Nanobody swaps against an AraC family transcriptional regulator

The nanobody covers a largely helical surface on an AraC family transcriptional regulator from a Bacteroidales bacterium. Leucines and a tyrosine give this patch a hydrophobic character, while charged side chains from the helices and adjoining loops lie around them.

Target sequence: MTKLYSKVLGLMEEKRPWLDGDFCVGQLAKRLFCSRSVLSKTINICSGHNFRWLVNYYRIIYAAALMKKDPYMKIEEVAKLSGFNTLPTFNSAFKLMMKERPSEYMARVREATLPRRLPSMSRGLRP

Starting nanobody: EVQLVESGGGVVQPGGSLRLSCVASRIISNTDYIAWYRQTPGNQRDWLATIRDNGIKNYADSVKGRFTVSRDNAKNTVYLQMNSLRPEDTALYYCRDGLDLYWGQGTLVTVSS

Predicted complex (target, then binder):
């Protein structure tokens, strides 16, 4: 059971199948040569969560990283690039994992990267 | 540093099709994904579609079912196949290498009756 879970995590990190909006537990079971039932049980026991939660965990970590790199991306682009098919599903997963709405997170990142260092803003103050 | 050049734009009737090309100046071996955008005057660029090096594709709801992104690694080219074109698809179309800061000149698509 722990061997199987280690293979799950390895595949998630290496191949990133969760970027595909159609990724499902059946596809994962096929790739790991096990039944859906065994796979679902393994994930529940080892992670304390179901398959959907595990997939959304990887997707939201990726989404947050995108927002840090470009906090001016439109939310639809972030959600779709992260493997979510709909914005409501993305918003719910993001709130669950990050404890704030995507718009609130992006606003905080934008504020932290405000162009106080832009030449036009800082030129009048210094060399 | 990969420079991308868009081409294939033109004038087409509503309901028509066009295929846009995005050609890299160098081999696209380390690009995580290529994305297509479009822009009308006075508006921000709208994201349309993404294709990853592993073949995973994503589409904006506004074009899903009508537009298809594809890749030909031998030609270092990404394509945007646009079908069932509407006057609202008239725009300047861009491709972009991941979150690169720079944009090309784009290729103009005009859908008019």
């Amino acid at each position: 059971m722990t061997k199987l879970y280690s293979k799950v995590l390895g595949l998630m990190e290496e191949k990133r199948p969760w970027l595909d909006g159609d990724f499902c537990v059946g596809q994962l079971a096929k790739r790991l040569f096990c039944s859906r039932s065994v796979l679902s049980k393994t994930i529940n026991i080892c992670s304390g969560h179901n398959f959907r939660w595990l997939v959304n965990y990887y997707r939201i970590i990726y989404a947050a990283a995108l927002m840090k790199k470009d906090p001016y991306m439109k939310i639809e682009e972030v959600a779709k690039l992260s493997g979510f098919n709909t914005l409501p599903t993305f918003n719910s997963a993001f709130k669950l994992m990050m404890k704030e709405r995507p718009s609130e997170y992006m606003a905080r990142v934008r504020e932290a990267t405000l162009p106080r260092r832009l030449p036009s803003m800082s030129r009048g103050l210094r060399p | 540093e990969v420079q991308l050049v868009e081409s294939g734009g033109g004038v087409v009737q509503p309901g028509g099709s066009l295929r846009l090309s995005c050609v890299a100046s160098r081999i696209i071996s380390n690009t995580d994904y290529i994305a297509w955008y479009r822009q009308t005057p006075g508006n921000q660029r709208d994201w349309l579609a993404t294709i990853r090096d592993n073949g995973i594709k994503n589409y904006a709801d506004s074009v899903k079912g009508r537009f298809t992104v594809s890749r030909d690694n031998a030609k270092n080219t990404v394509y945007l196949q646009m079908n069932s074109l509407r006057p609202e698809d008239t725009a300047l179309y861009y491709c972009r290498d991941g979150l690169d800061l720079y944009w090309g000149q784009g290729t103009l698509v005009t859908v008019s009756s």

All structures here, and every verdict on whether a swap strengthens, weakens or preserves binding, are computed rather than measured. Numbering is sequential along each chain, with no antibody scheme applied.

At the start, the binder's CDR1 and CDR2 face target Arg16, Leu19, Asp20, Tyr62 and Leu81, and its CDR3 lies against target Lys69, Asp70 and Met73. Its framework meets target Lys74, Glu76, Glu77 and Lys80. This design is the first running best.

1. With Arg52His + Ile56Thr + Leu99Pro, the binder likely ranks above the running best. In CDR2, His52 keeps the arginine's hydrogen bonds to target Tyr62 and the Leu81 backbone, packs against target Leu19 and Leu81, and removes a positive charge beside target Arg16, which now pairs with binder Asp53. Thr56 still touches target Leu19 and Asp20. In CDR3, Pro99 keeps target Lys69 and trades Asp70 and Met73 for Leu66. Binder Asn58 and Asp61 each lose a hydrogen bond. Relief of repulsion may help, but no single swap can be credited. All three are carried forward.

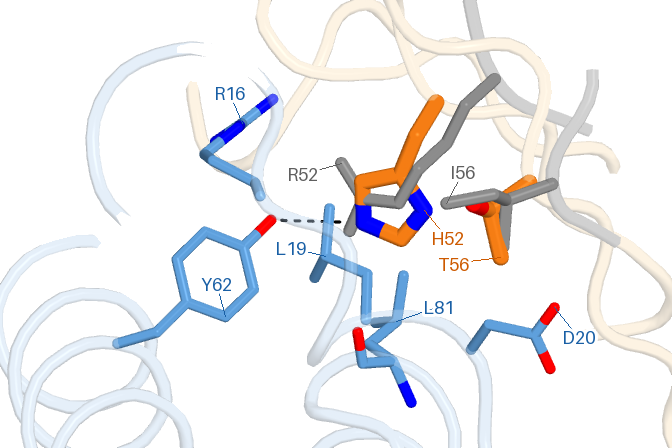
Arg52His + Ile56Thr, with old side chains in gray, new ones in orange, and target Arg16, Leu19, Asp20, Tyr62 and Leu81 in blue. Dashes in these pictures mark polar contacts in a single prediction; the discussion ignores those that don't recur across predictions.

2. The Asp53Tyr + Asn54Trp + Pro99Ile variant's predicted affinity is far lower than that of the running best. Beforehand, binder Asp53 forms a salt bridge with target Arg16, Asn54 hydrogen-bonds to the target backbone at Lys15 and Arg16, and Pro99 rests on target Leu66 and Lys69. The variant cannot be placed reliably, so its contacts are unknown. Two bulky aromatics may fit poorly in this polar part of CDR2.

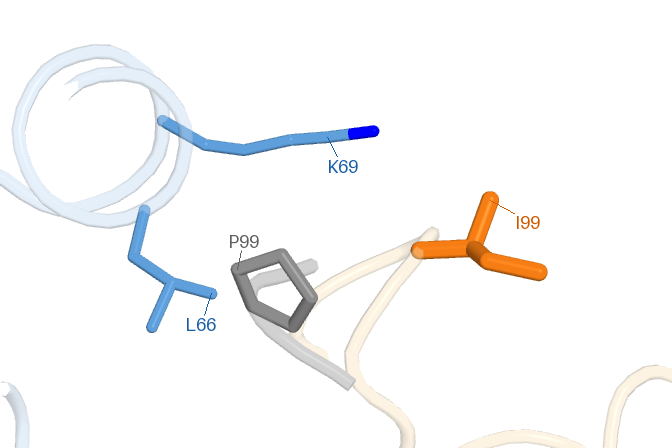
Pro99Ile, overlaid on the earlier design's pose, with target Leu66 and Lys69.

3. The Ser29Ala variant and the running best are expected to bind about equally. This CDR1 position makes no lasting contact with the target as either serine or alanine, so the missing hydroxyl presumably costs nothing at the interface. Ser29 stays.

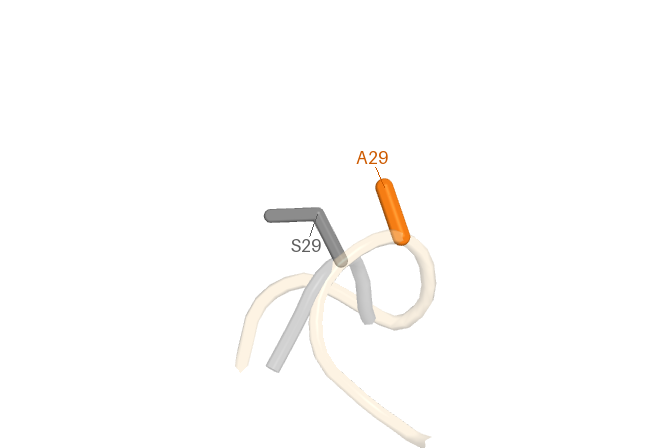
Ser29Ala, with no target residue near enough to be drawn.

4. According to the prediction, the Tyr33Phe variant binds much as the running best does. In CDR1, Tyr33 lies against target Leu81. Phenylalanine keeps that contact and adds target Leu66, while binder Pro99 loses touch with target Lys69. Against these leucines the ring appears to matter more than the hydroxyl. Tyr33 stays.

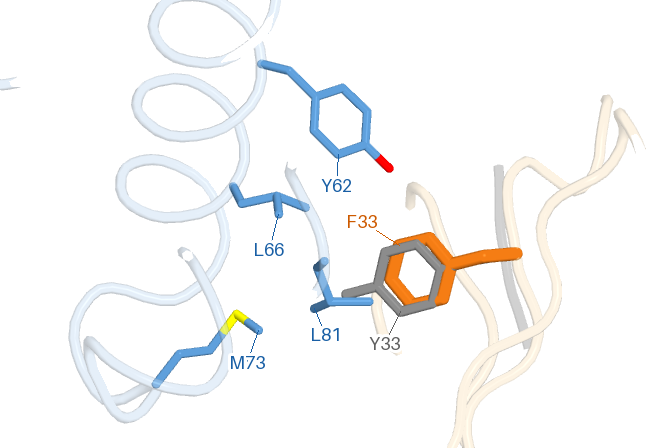
Tyr33Phe among target Tyr62, Leu66, Met73 and Leu81.

5. Applied to the running best, Asn58Asp is predicted to disfavor binding strongly. Asn58 in CDR2 sits against target Lys80, so an acid might seem a natural partner, yet the variant finds no dependable pose. One possibility is that this spot is too enclosed for a carboxylate, which is costly to strip of water.

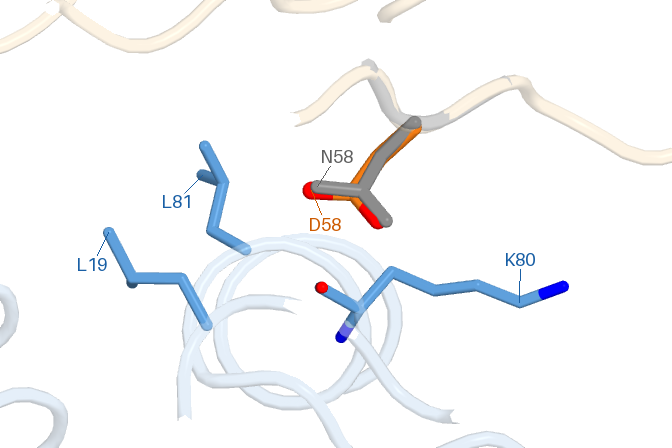
Asn58Asp, overlaid on the earlier design's pose, with target Leu19, Lys80 and Leu81.

6. The binder carrying Asp32Tyr falls far short of the running best in modelled binding. Asp32 in CDR1 forms a salt bridge with target Arg16 and both touches and hydrogen-bonds to target Tyr62. The tyrosine holds no steady contact, and new packing between binder His52 and target Tyr62 does not compensate. A short acid seems well suited to serving both target side chains at once.

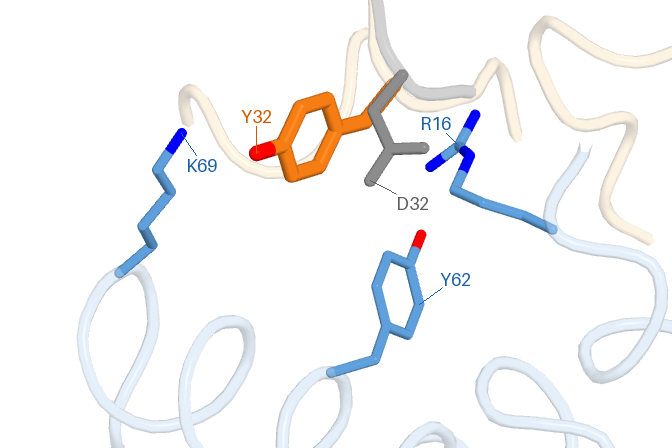
Asp32Tyr with target Arg16, Tyr62 and Lys69.

7. With His52Thr, the binder likely ranks far below the running best. His52 spans target Leu19 and Leu81 while hydrogen-bonding to target Tyr62 and the Leu81 backbone. No trustworthy pose emerges for the variant. Threonine can also form hydrogen bonds, but it is probably too short to reach these partners.

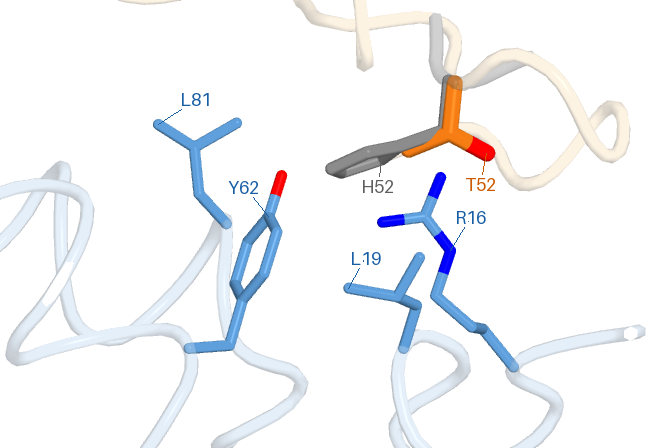
His52Thr with target Arg16, Leu19, Tyr62 and Leu81.

8. The Asn54Phe variant's computed affinity, compared with that of the running best, is much lower. Asn54 ties CDR2 to the target backbone at Lys15 and Arg16, and with phenylalanine the binder's placement becomes uncertain. A phenyl ring cannot stand in for an amide in those hydrogen bonds, and it may also crowd the site.

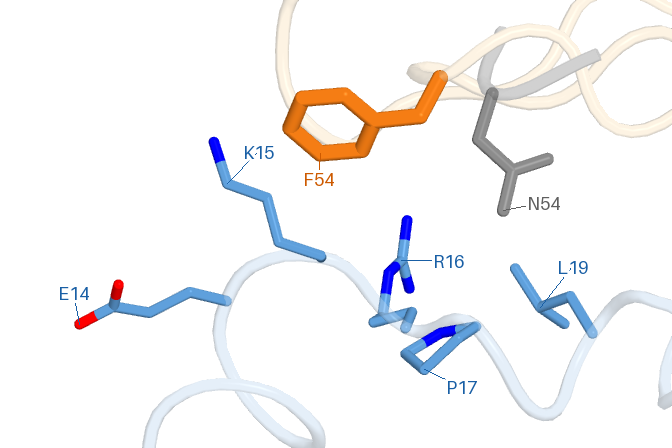
Asn54Phe beside target Glu14, Lys15, Arg16, Pro17 and Leu19.

9. Set against the running best, the Thr56Gly variant is predicted to bind far more weakly. Thr56 leans on target Leu19 and Asp20, whereas glycine keeps neither contact. Binder His52 also loses its hydrogen bond to target Tyr62, although binder Asn58 and Tyr59 gain hydrogen bonds to target Lys80. A side chain here may both cover the leucine and help hold CDR2 in shape.

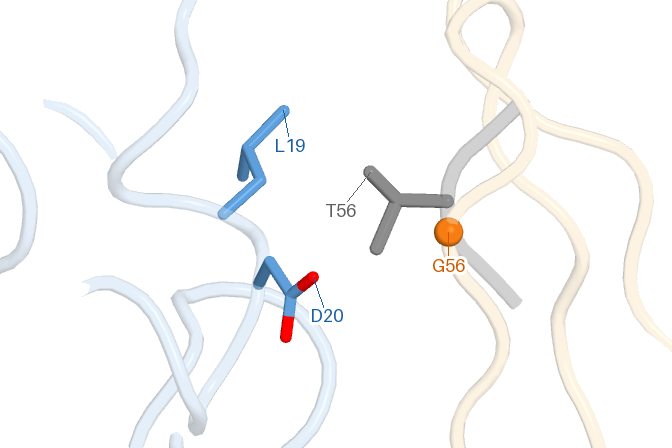
Thr56Gly with target Leu19 and Asp20.

10. According to the prediction, the His52Gln + Thr56Asn + Arg96Lys variant binds far worse than the running best. The swaps alter two CDR2 residues that cover target Leu19, along with the CDR3 arginine that forms a salt bridge with target Asp70. The variant has no reliable pose. Polarity and charge are broadly conserved, which suggests that shape matters, though the loss cannot be assigned to one swap.

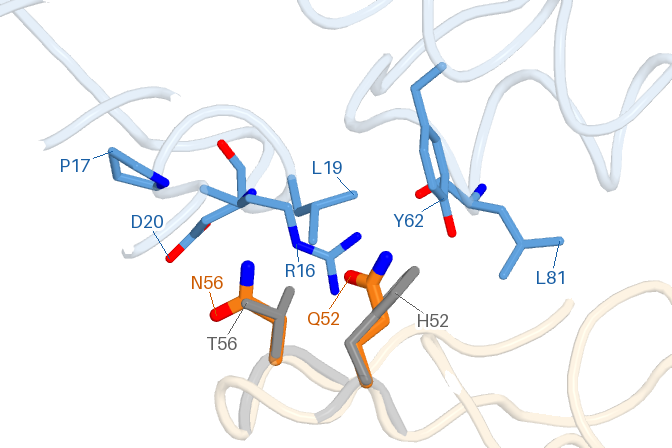
His52Gln + Thr56Asn, overlaid on the earlier design's pose, with target Arg16, Leu19, Asp20, Tyr62 and Leu81.

11. Applied to the running best, Asn54Ser strongly disfavors predicted binding. The hydrogen bonds to the target backbone at Lys15 and Arg16 give way to glancing contact with target Lys15 and Leu19, and binder His52 stops packing against target Leu81. Since both a small polar residue and a large aromatic fare badly, the position seems to need the reach and hydrogen-bonding geometry of asparagine.

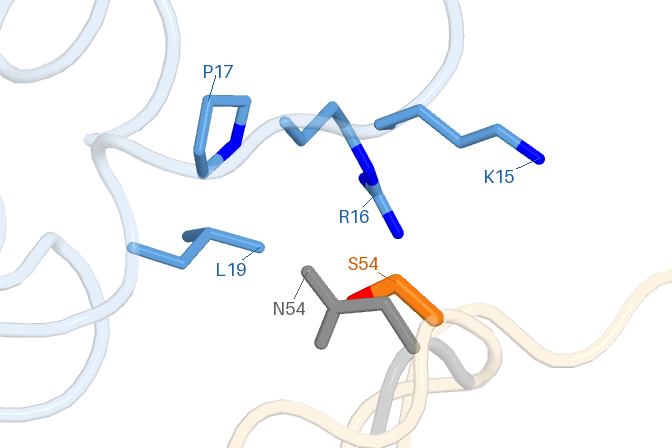
Asn54Ser beside target Lys15, Arg16, Pro17 and Leu19.

12. The binder carrying Asn58Ala outperforms the running best in modelled binding. Both residues pack against target Lys80, so the contacts do not explain the gain. Alanine ranks above asparagine and aspartate far below it, which would fit a sheltered spot that prefers a small nonpolar group. Ala58 is carried forward.

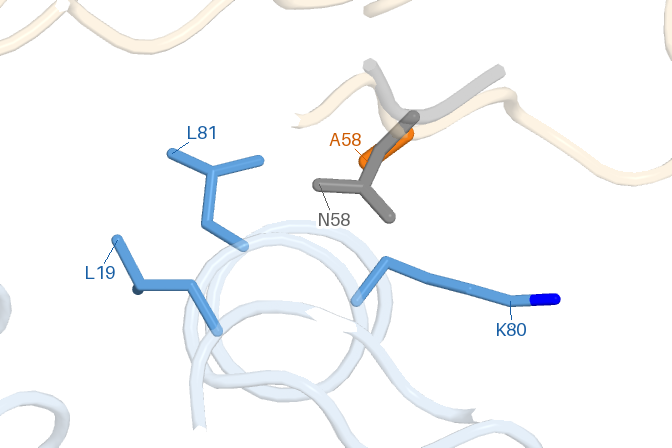
Asn58Ala with target Leu19, Lys80 and Leu81.

13. With Asp100Glu, the binder likely ranks alongside the running best. Asp100 in CDR3 forms a salt bridge with target Lys69, while the longer glutamate finds no stable partner. Binder Asp61 also ceases to sit close to the like charge of target Glu76. Either the bridge contributes little or the two effects offset each other. Asp100 stays.

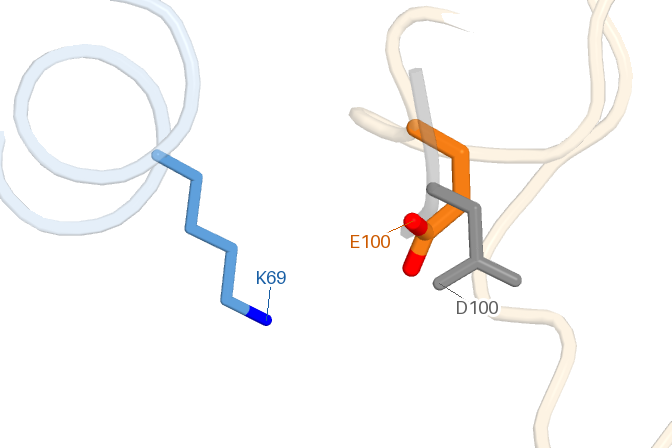
Asp100Glu with target Lys69.

14. The Tyr33Met + Asp53Trp + Gly98Gln variant's expected affinity is far below that of the running best. The swaps remove the ring that now lies on target Leu66 and Leu81 and the acid that pairs with target Arg16. They also add a side chain at a CDR3 glycine that has no regular target contact. The variant cannot be confidently positioned. As in design 2, an aromatic replaces binder Asp53, but neither design isolates that change.

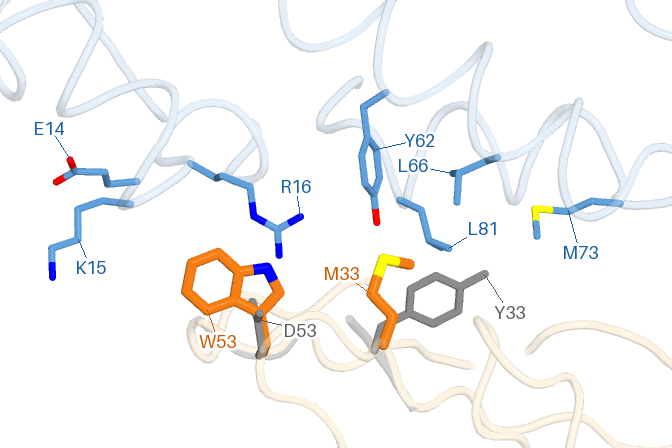
Tyr33Met + Asp53Trp, overlaid on the earlier design's pose, with target Arg16, Tyr62, Leu66 and Leu81.

15. Set against the running best, the Leu101Gly variant is predicted to bind more tightly. Leu101 in CDR3 touches target Asp70, and glycine gives up that contact. Binder Pro99 gains packing against target Leu66, while binder Asp100 loses its salt bridge with target Lys69. Leucine is a poor partner for a carboxylate, and removing it may let the loop settle toward the hydrophobic patch. Gly101 is carried forward.

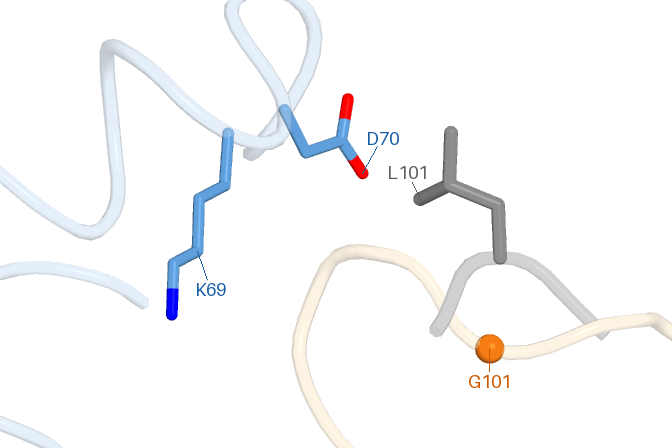
Leu101Gly with target Lys69 and Asp70.

16. According to the prediction, the Asp32Ser + Thr50Ile + Asp53Asn variant binds much worse than the running best. Ile50 in CDR2 rests on target Leu81 as threonine does, but Ser32 and Asn53 keep no steady contacts, so both salt bridges to target Arg16 disappear along with a hydrogen bond to target Tyr62. Binder Trp47 also loses target Leu81, and binder Asp61 its backbone hydrogen bond to target Glu76. Neutralizing the two acids is a plausible cause, though the swaps are not separated.

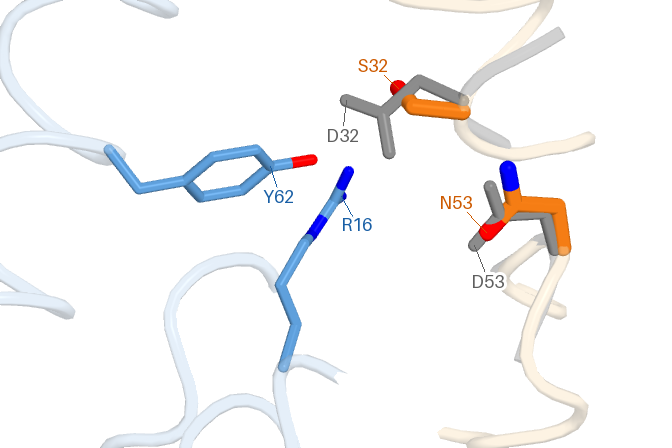
Asp32Ser + Asp53Asn with target Arg16 and Tyr62.

17. Applied to the running best, Tyr59Phe is computed to be roughly binding-neutral. Tyr59 in CDR2 hydrogen-bonds through its backbone to target Lys80, which phenylalanine only grazes. The backbone hydrogen bond from binder Asp61 to target Glu76 goes too, so neither bond appears essential. Tyr59 stays.

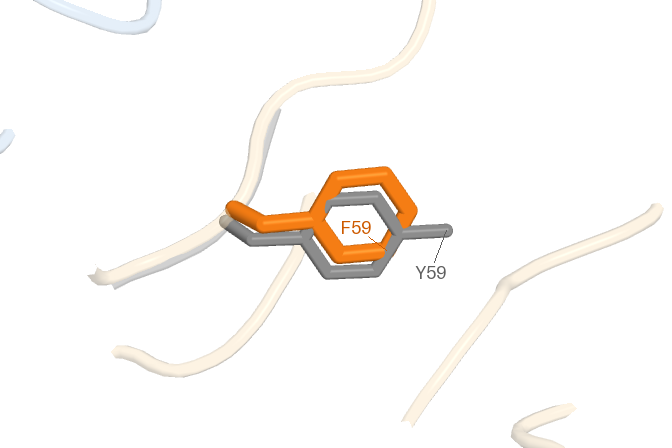
Tyr59Phe, with no target residue near enough to be drawn.

18. The binder carrying Thr56Val about matches the running best in predicted binding. Valine has nearly the shape of threonine and keeps the contacts with target Leu19 and Asp20, although binder Asp61 again loses its bond to target Glu76. Together with the glycine result, this suggests that the branched side chain matters more than its hydroxyl. Thr56 stays.

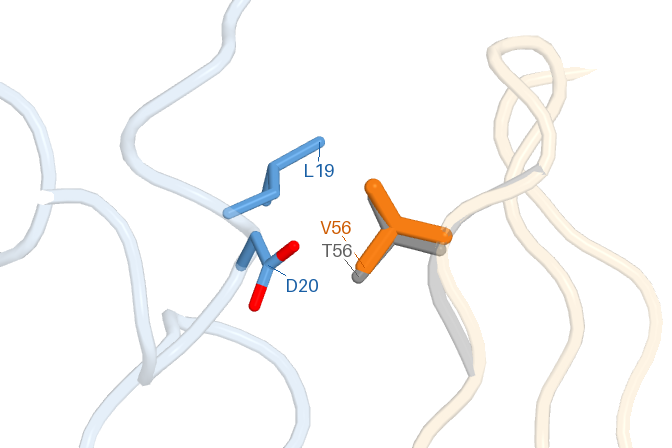
Thr56Val with target Leu19 and Asp20.

19. With Arg96Pro, the binder likely ranks far below the running best. The salt bridge to target Asp70 vanishes, and proline offers no contact in its place. Binder Pro99 shifts from target Leu66 to Asp70, binder Asp32 stops packing against target Tyr62, and binder Asp61 loses its bond to target Glu76, while binder Ala58 picks up target Leu81. The lost charge pair, a distorted CDR3 base, or both could be responsible.

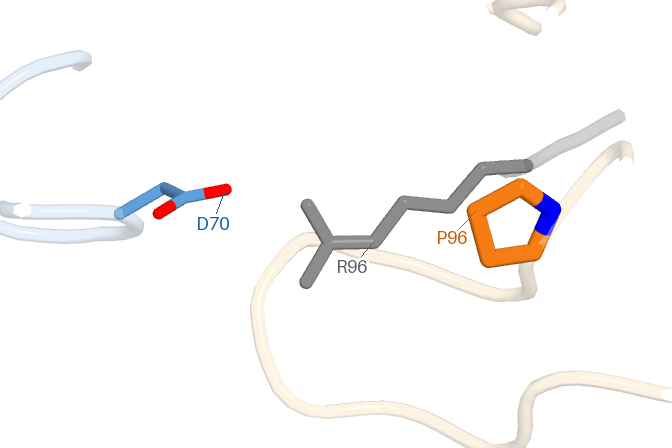
Arg96Pro with target Asp70.

The overall best is design 15, which carries Arg52His + Ile56Thr + Asn58Ala + Leu99Pro + Leu101Gly. It is predicted to bind far better than the starting nanobody, and its interface is modelled with confidence.

Final sequence: EVQLVESGGGVVQPGGSLRLSCVASRIISNTDYIAWYRQTPGNQRDWLATIHDNGTKAYADSVKGRFTVSRDNAKNTVYLQMNSLRPEDTALYYCRDGPDGYWGQGTLVTVSS

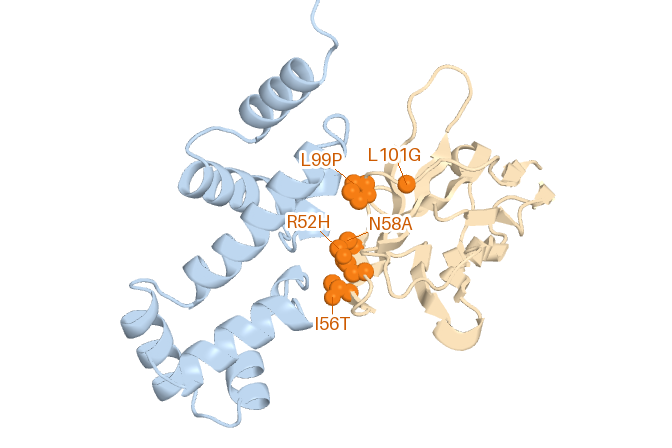
The whole final complex, with the target in pale blue, the binder in pale orange and the side chains that differ from the start as orange spheres.

Against this target, the predictions favor a precise polar fit around target Arg16 and Tyr62. That means short acids at binder positions 32 and 53, asparagine at 54 for the target backbone, and histidine at 52 to combine packing with hydrogen bonding. Over the target's leucines they favor an aromatic ring at binder position 33 and a branched threonine or valine at 56, with the hydroxyl optional in both cases. Alanine at binder position 58 is preferred beside target Lys80.

In CDR3, the favored arrangement has Arg96 paired with target Asp70, Pro99 against target Leu66 and Lys69, and glycine at 101. Binder Tyr37, Asp46, Trp47 and Asp61 supply framework contacts to target Lys74, Glu76, Glu77 and Lys80, but their preferences are untested. Binder positions 29, 59 and 100 tolerate the conservative swaps tried.

The predictions argue against neutralizing the acids that face target Arg16, placing bulky aromatics at binder positions 32, 53 or 54, and trimming His52, Asn54 or Thr56 to smaller residues. They also disfavor aspartate at binder position 58, despite the neighboring target lysine, and proline at 96.